Reading side-chain substitutions in a nanobody against a carboxylesterase

The target is pimeloyl-ACP methyl ester carboxylesterase from Streptosporangiaceae, possibly just one domain of it: MTMIESRGIAYDEAGRATGACADAVVLVHAGVADRRMWEHQFRTLAREHRVIRYDWRGHGESRDPGPEVCHHEDLLAVLDALHVRRAVLVGCSMGGGYGVEAALAAPGRVAGLALIGLPVRLVQPGTPV

The starting binder is a 125-residue nanobody (VHH): DVQLVESGGGSVQAGGSLRLSCAASGKTDSIAIMGWFRQAPGKEREGVAAGIRIDGSTYYADSVKGRFTVSLDNAENTVYLQMNSLKPEDTALYYCAAFVISPDFPGYIVRFFYWGQGTQVTVSS

Predicted starting complex, target first:
Amino acid sequence: MTMIESRGIAYDEAGRATGACADAVVLVHAGVADRRMWEHQFRTLAREHRVIRYDWRGHGESRDPGPEVCHHEDLLAVLDALHVRRAVLVGCSMGGGYGVEAALAAPGRVAGLALIGLPVRLVQPGTPV
Amino acid sequence: DVQLVESGGGSVQAGGSLRLSCAASGKTDSIAIMGWFRQAPGKEREGVAAGIRIDGSTYYADSVKGRFTVSLDNAENTVYLQMNSLKPEDTALYYCAAFVISPDFPGYIVRFFYWGQGTQVTVSS
């Protein structure tokens, strides 16, 4: 387990960027899960990319947040702490929303988005995740 | 291979309203998100609003919540921005943006933003 101590965020990192694709891949878990939901994707993507997964605060091994937590700002802080200039964000459910919010707040830091398990709960597979 | 054309910009007094539109053409089937960014002189480009085509979810910058509404017409591949209660601080060049994403993962990584050329919005006191 590795921790970003300033925010109490637990994360894993693997792989390295190769060739023409220098952007990191950041995996952002669903609201009922933690970073371990990404185990297969984390291992597979690390073969060709620098891949980061983290527990957003209040989940997994991360600290509980205070009442003023802003999860997309925490996402951007993860990029800063790990020296990630730009990332492709892969988000599931609520994690996808944080990815969209991060892209709005800091478009220069987000190279792309992949959204999984969108918020239409009655018809979306995997709700809860 | 996506082209975006914005329209609807102009000048208005504070408190007024404008409606921006942006039509996408080309390989539009791959577009999953359409949205609006803006850039004032001497400032970095910032996100304003975005809509997700598949489920209609919308996202807004805090500075525009309650005043701006983004909406999508998927049949016409068009995104709109209704801007109400305009303030001088809203003066900027407004850009349409389209995001291409894949729901099939981990098979590929999608890189994009496609950007329009921008439409000017000027709000006078």

The site on the target includes strand residues V25, V88 and G112 to L115, helical residues L45, G97, V100, E101, A103, L104 and P107, and loop residues such as H49, A111, P119, V120 and V129. Numbering runs sequentially along each chain and follows no antibody scheme. Nothing here has been assayed, and all structures and effects on binding are a model's predictions. A script picks the substitutions, and each candidate is built on the best design so far and compared with it.

The first candidate is A50G, in the binder's CDR2. The starting design has no reliable placement on the target, so A50 has no contacts to assign. In the computational screen, A50G is predicted to weaken binding, and it is dropped. The placement stays uncertain. Glycine may loosen the local backbone, but there is no interface to check that against.

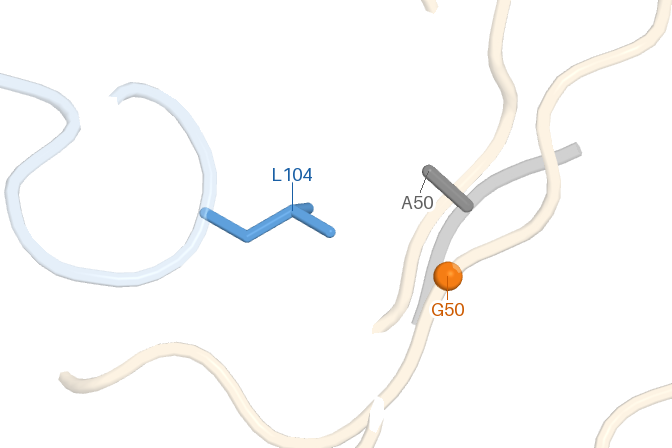
Binder substitution A50G near target L104, with the old side chain in gray, the new one in orange and target residues in blue. The close-ups each come from a single predicted structure, whose polar contacts are dashed; the text counts only contacts that most of the models share.

Next, I54D swaps a hydrophobic CDR2 side chain, also without a known partner, for an acid. Relative to the start, this makes an equivalent binder in the prediction, and it is not kept. The model still cannot settle on a binding mode, so the tie says little about what this position prefers.

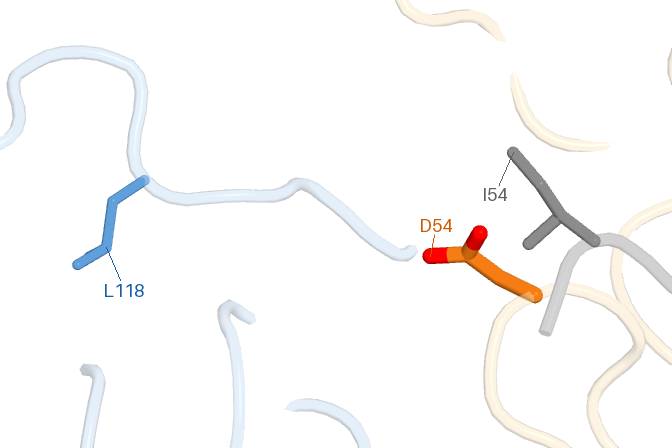
Binder substitution I54D, with target L118.

S102G removes a small polar side chain from CDR3, again with no contacts to go on. The predicted consequence is roughly preserved binding, and serine stays. Any flexibility that glycine adds does not help the nanobody find a definite position.

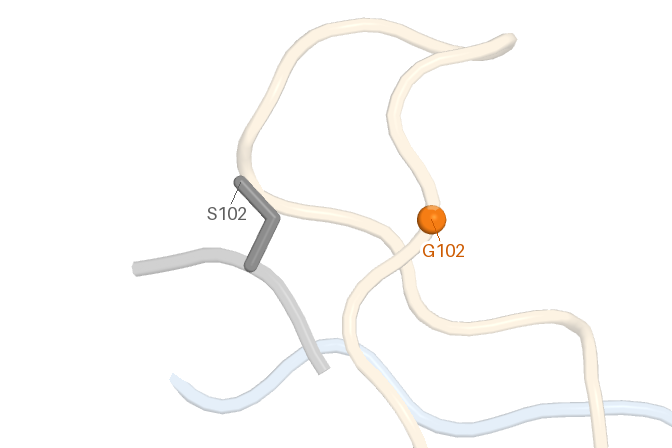
Binder substitution S102G, with the old binder laid onto the new pose and no target residue close enough to draw.

F99W enlarges a CDR3 aromatic whose partners are likewise undefined. With this substitution the predicted affinity rises, and the candidate becomes the best design so far. The nanobody now has a defined placement, with W99 against target L113. The larger indole plausibly reaches hydrophobic surface that phenylalanine covers less well.

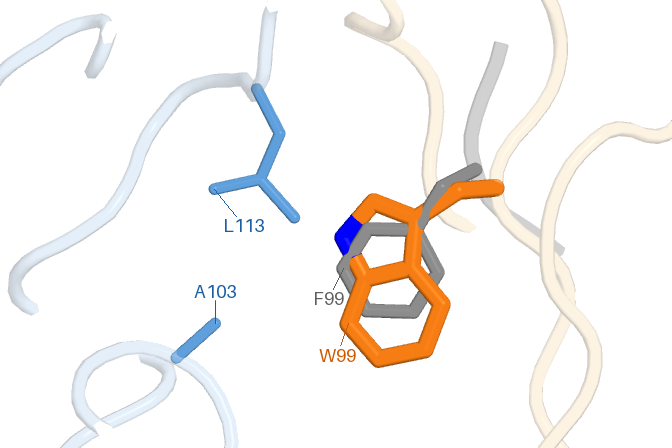
Binder substitution F99W, with target A103 and L113.

F105Y and V110L come together in CDR3. Binder F105 rests on target L45, while binder V110 lies against target L113 and shares a backbone hydrogen bond with it. The screen predicts that the pair weakens binding, so it is set aside. The defined placement is lost. Either the added hydroxyl or the longer aliphatic side chain could upset a fragile interface, and this candidate cannot separate them.

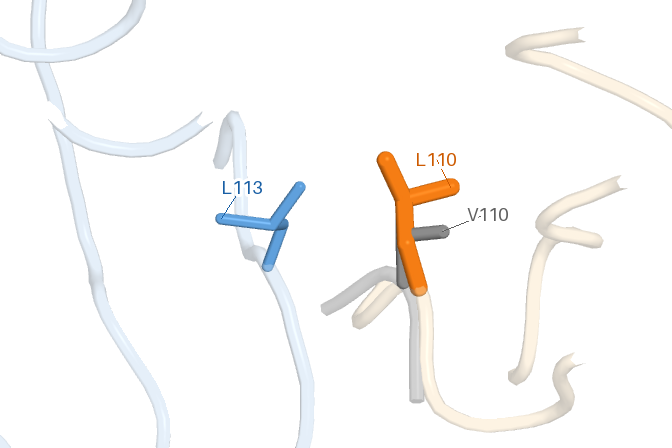
The binder's V110L substitution, with target L113.

Another CDR3 pair is Y108R with F113Y. Binder Y108 only grazes target L113 to I116, and binder F113 has no consistent partner. Compared with the best design so far, the result is a poorer binder in the model and is discarded. It no longer docks convincingly. Putting a charge beside that nonpolar stretch is a reasonable suspect, though the new tyrosine could also contribute.

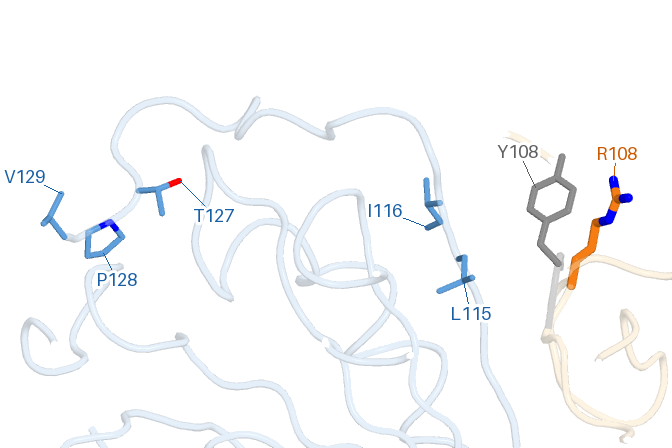
The binder's Y108R substitution, with target L115, I116, T127, P128 and V129.

V110L now appears with F112L. Binder V110 has its backbone hydrogen bond and side-chain contact with target L113, while binder F112 makes no lasting contact. The predicted consequence is greatly strengthened binding, and both substitutions are carried forward alongside W99.

The nanobody shifts on the target. Its L110 keeps the hydrogen bond and touches both target L113 and L115, and its L112 brushes target P107. Binder R111 gains a hydrogen bond to the backbone of target A111, while W99 loses its close packing with target L113. Pairing backbones requires good alignment, and a smaller residue at binder position 112 may let this segment settle better along the target strand. This candidate alone cannot divide the credit.

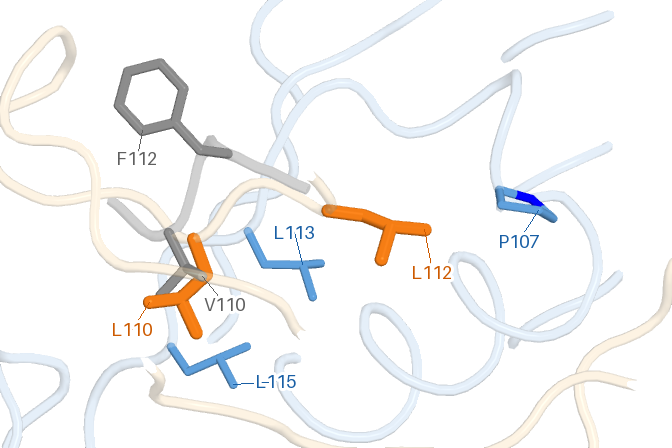
Binder substitutions V110L and F112L, with target P107, L113 and L115.

R111L replaces the binder arginine that hydrogen bonds to the backbone of target A111. Predicted affinity falls sharply, so arginine is retained. The variant has no dependable placement. A leucine side chain cannot donate hydrogen bonds, and the likely lesson is that a polar, directional contact helps fix the loop on a surface where greasy contacts alone could slide.

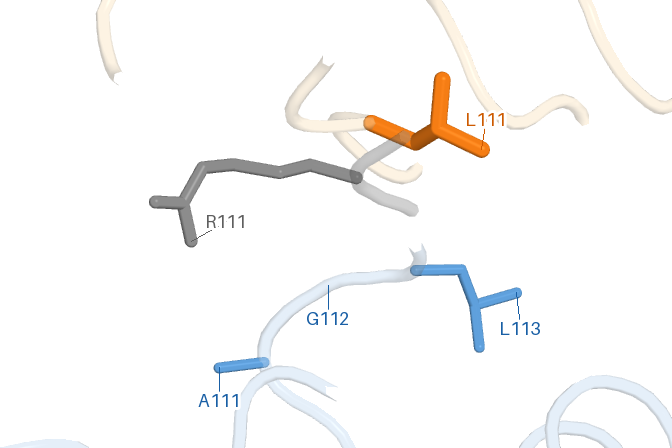
Binder substitution R111L, with the variant laid onto the earlier design's pose beside target A111, G112 and L113.

F113K puts lysine at a binder CDR3 position where phenylalanine has no regular contact with the target. In the screen it is predicted to strengthen binding, and it joins the best design so far. Lysine has no regular contact either, so the contacts do not explain the gain. Perhaps a charged residue suits solvent exposure better than an unused aromatic ring.

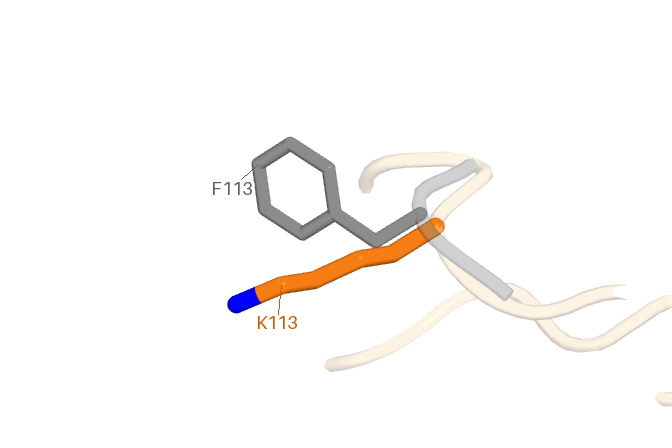
Binder substitution F113K, with no target residue near enough to be shown.

The next candidate combines F105Y and G107A. Binder F105 now sits against target V25, L45 and H49, and binder G107 has no stable partner. Against the best design so far, this is predicted to be an equivalent binder, and it is not adopted. Y105 merely skims target D23, and binder D55 loses its contact with target P119. Giving up that packing at so little cost suggests that it is peripheral.

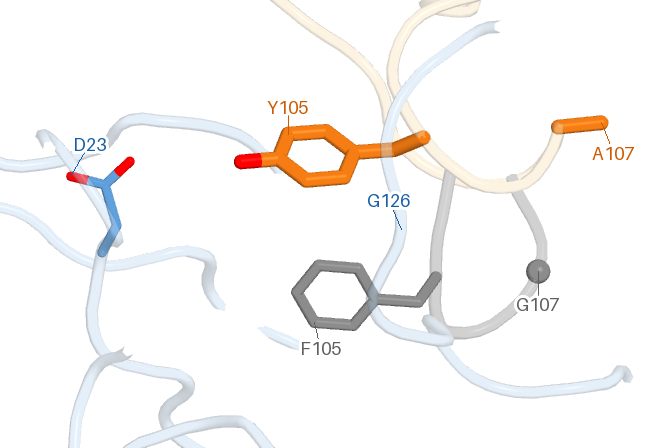
Binder substitutions F105Y and G107A, with the old binder laid onto the new pose and target D23 and G126 drawn.

Y59F removes the hydroxyl from a CDR2 tyrosine that lies on the target helix at G97, V100 and E101. The computed consequence is preserved binding, and tyrosine stays. Phenylalanine touches the same residues, which suggests that the ring does the work and the hydroxyl adds little, even with a glutamate nearby.

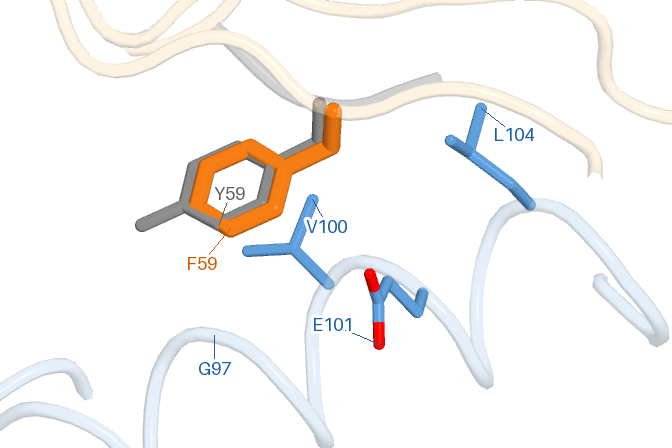
Binder substitution Y59F, with target G97, V100, E101 and L104.

I109F changes a CDR3 isoleucine nestled against target V88 and G112. Modelled affinity falls, and the substitution is rejected. Phenylalanine reaches the same partners, but binder F105 loses touch with target V25 and H49. A target glycine allows a close approach, and a bulky, rigid ring may fit there less well than isoleucine. The changes at F105 could simply be a symptom of a displaced loop.

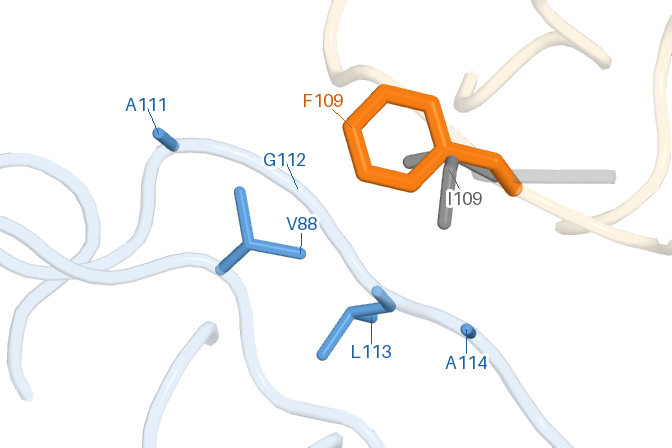
Binder substitution I109F, with target V88 and A111 to A114.

F105S takes away the binder ring that covers target V25, L45 and H49. The screen predicts essentially unchanged binding, and the best design so far keeps F105. Serine makes no persistent contact. Together with the tie for F105Y and G107A, this implies that the ring contributes little in the current binding mode, however well packed it looks.

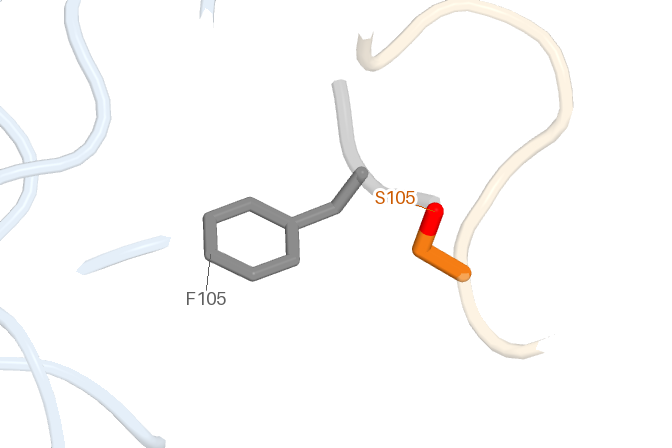
Binder substitution F105S, with the old binder laid onto the new pose and no target residue within drawing range.

G107K adds a long, charged side chain at a CDR3 glycine that does not engage the target. The model rates this an equivalent binder to the best design so far, so glycine remains. Lysine finds no steady partner, and binder I54 loses its contact with target V120. Position 107 probably has enough open space around it to accept a side chain.

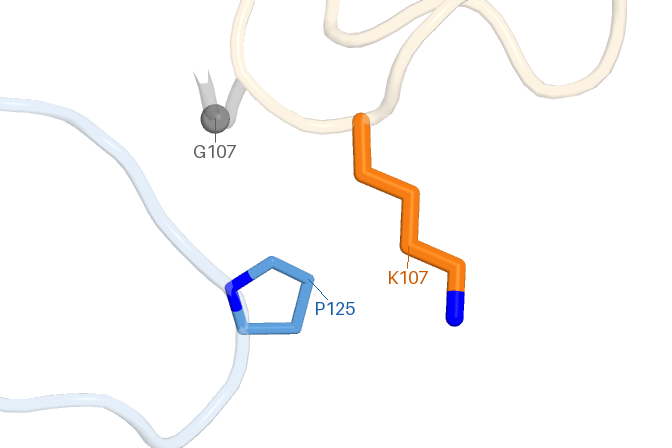
Binder substitution G107K, with the old binder laid onto the new pose and target P125 drawn.

W99D and L110M are tried together. Binder W99 lightly touches target A103, L104 and L113, while binder L110 bonds to the backbone of target L113 and packs against L113 and L115. The predicted consequence is severely weakened binding, and neither is kept.

The nanobody moves, leaving D99 without a stable contact and M110 just brushing target A111 and G112. Binder I109 takes over the backbone bond and packing with target L113, as though the strand pairing had slipped by a residue. Binder F37, I54 and D55 lose target L104, V120 and P119, respectively. An acid beside hydrophobic surface could be responsible, as could the more flexible methionine, or both.

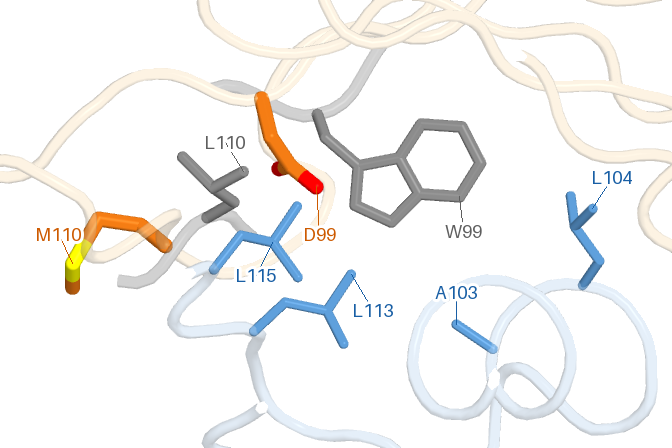
Binder substitutions L110M and W99D, with target A103, L104, L113 and L115.

L112P alters the binder leucine that only grazes target P107. Expected affinity drops steeply, and leucine stays. Proline makes glancing contact with target V110 and A111, and binder W99 gains packing against target A103 and L113, so lost contacts are a poor explanation. More likely, proline's restricted backbone distorts the segment that carries the hydrogen bonds from binder L110 and R111.

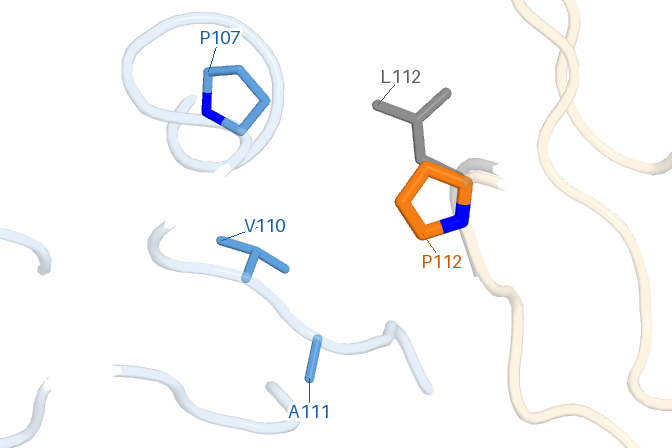
Binder substitution L112P, with target P107, V110 and A111.

L110V restores the original valine where binder leucine bonds to the backbone of target L113 and contacts both L113 and L115. The screen predicts about the same binding, so leucine is left in place. Valine keeps the hydrogen bond and packing with target L113 but loses L115, while binder I109 picks up contact with L113. Since the reversal costs so little, F112L probably supplies most of the earlier gain from V110L with F112L, although the binder now also carries K113.

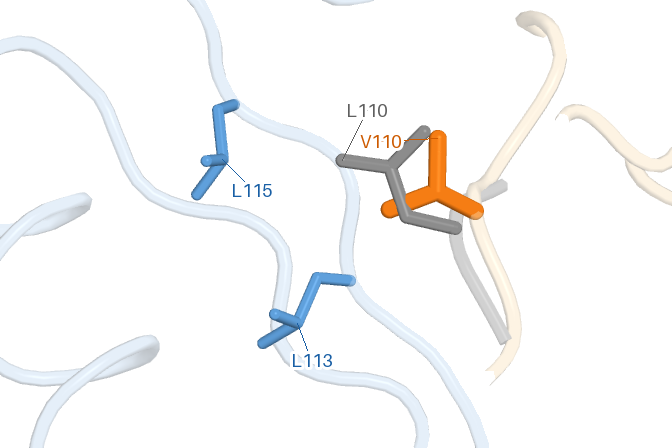
Binder substitution L110V, with target L113 and L115.

The best design overall carries F99W, V110L, F112L and F113K, has a confidently modelled interface and is predicted to bind far better than the start: DVQLVESGGGSVQAGGSLRLSCAASGKTDSIAIMGWFRQAPGKEREGVAAGIRIDGSTYYADSVKGRFTVSLDNAENTVYLQMNSLKPEDTALYYCAAWVISPDFPGYILRLKYWGQGTQVTVSS

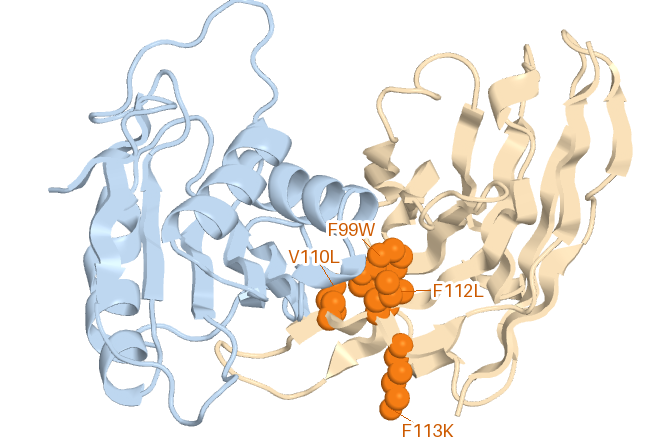
The whole final complex, with the target in pale blue, the binder in pale orange and the side chains that differ from the start as orange spheres.

What the predictions favor for this target is a CDR3 segment aligned along target A111 to L115. On the binder, that means isoleucine over phenylalanine at 109, leucine or valine at 110 with its backbone bonded to target L113, and arginine at 111 bonding to the backbone of target A111. Just beyond, they favor leucine at 112 and lysine over phenylalanine at 113. Tryptophan at 99 helps establish a placement, though it ends up only lightly engaged. The target helix provides another patch, where binder F37, G47 and A50 meet target L104, G47 through a backbone hydrogen bond, and either tyrosine or phenylalanine serves at 59.

Binder positions 105 and 107 look tolerant once this arrangement is in place. The predictions argue most strongly against leucine at 111, proline at 112 and the combination of aspartate at 99 with methionine at 110. They also disfavor phenylalanine at 109 and, in the early designs, glycine at 50 and the pairs F105Y with V110L and Y108R with F113Y.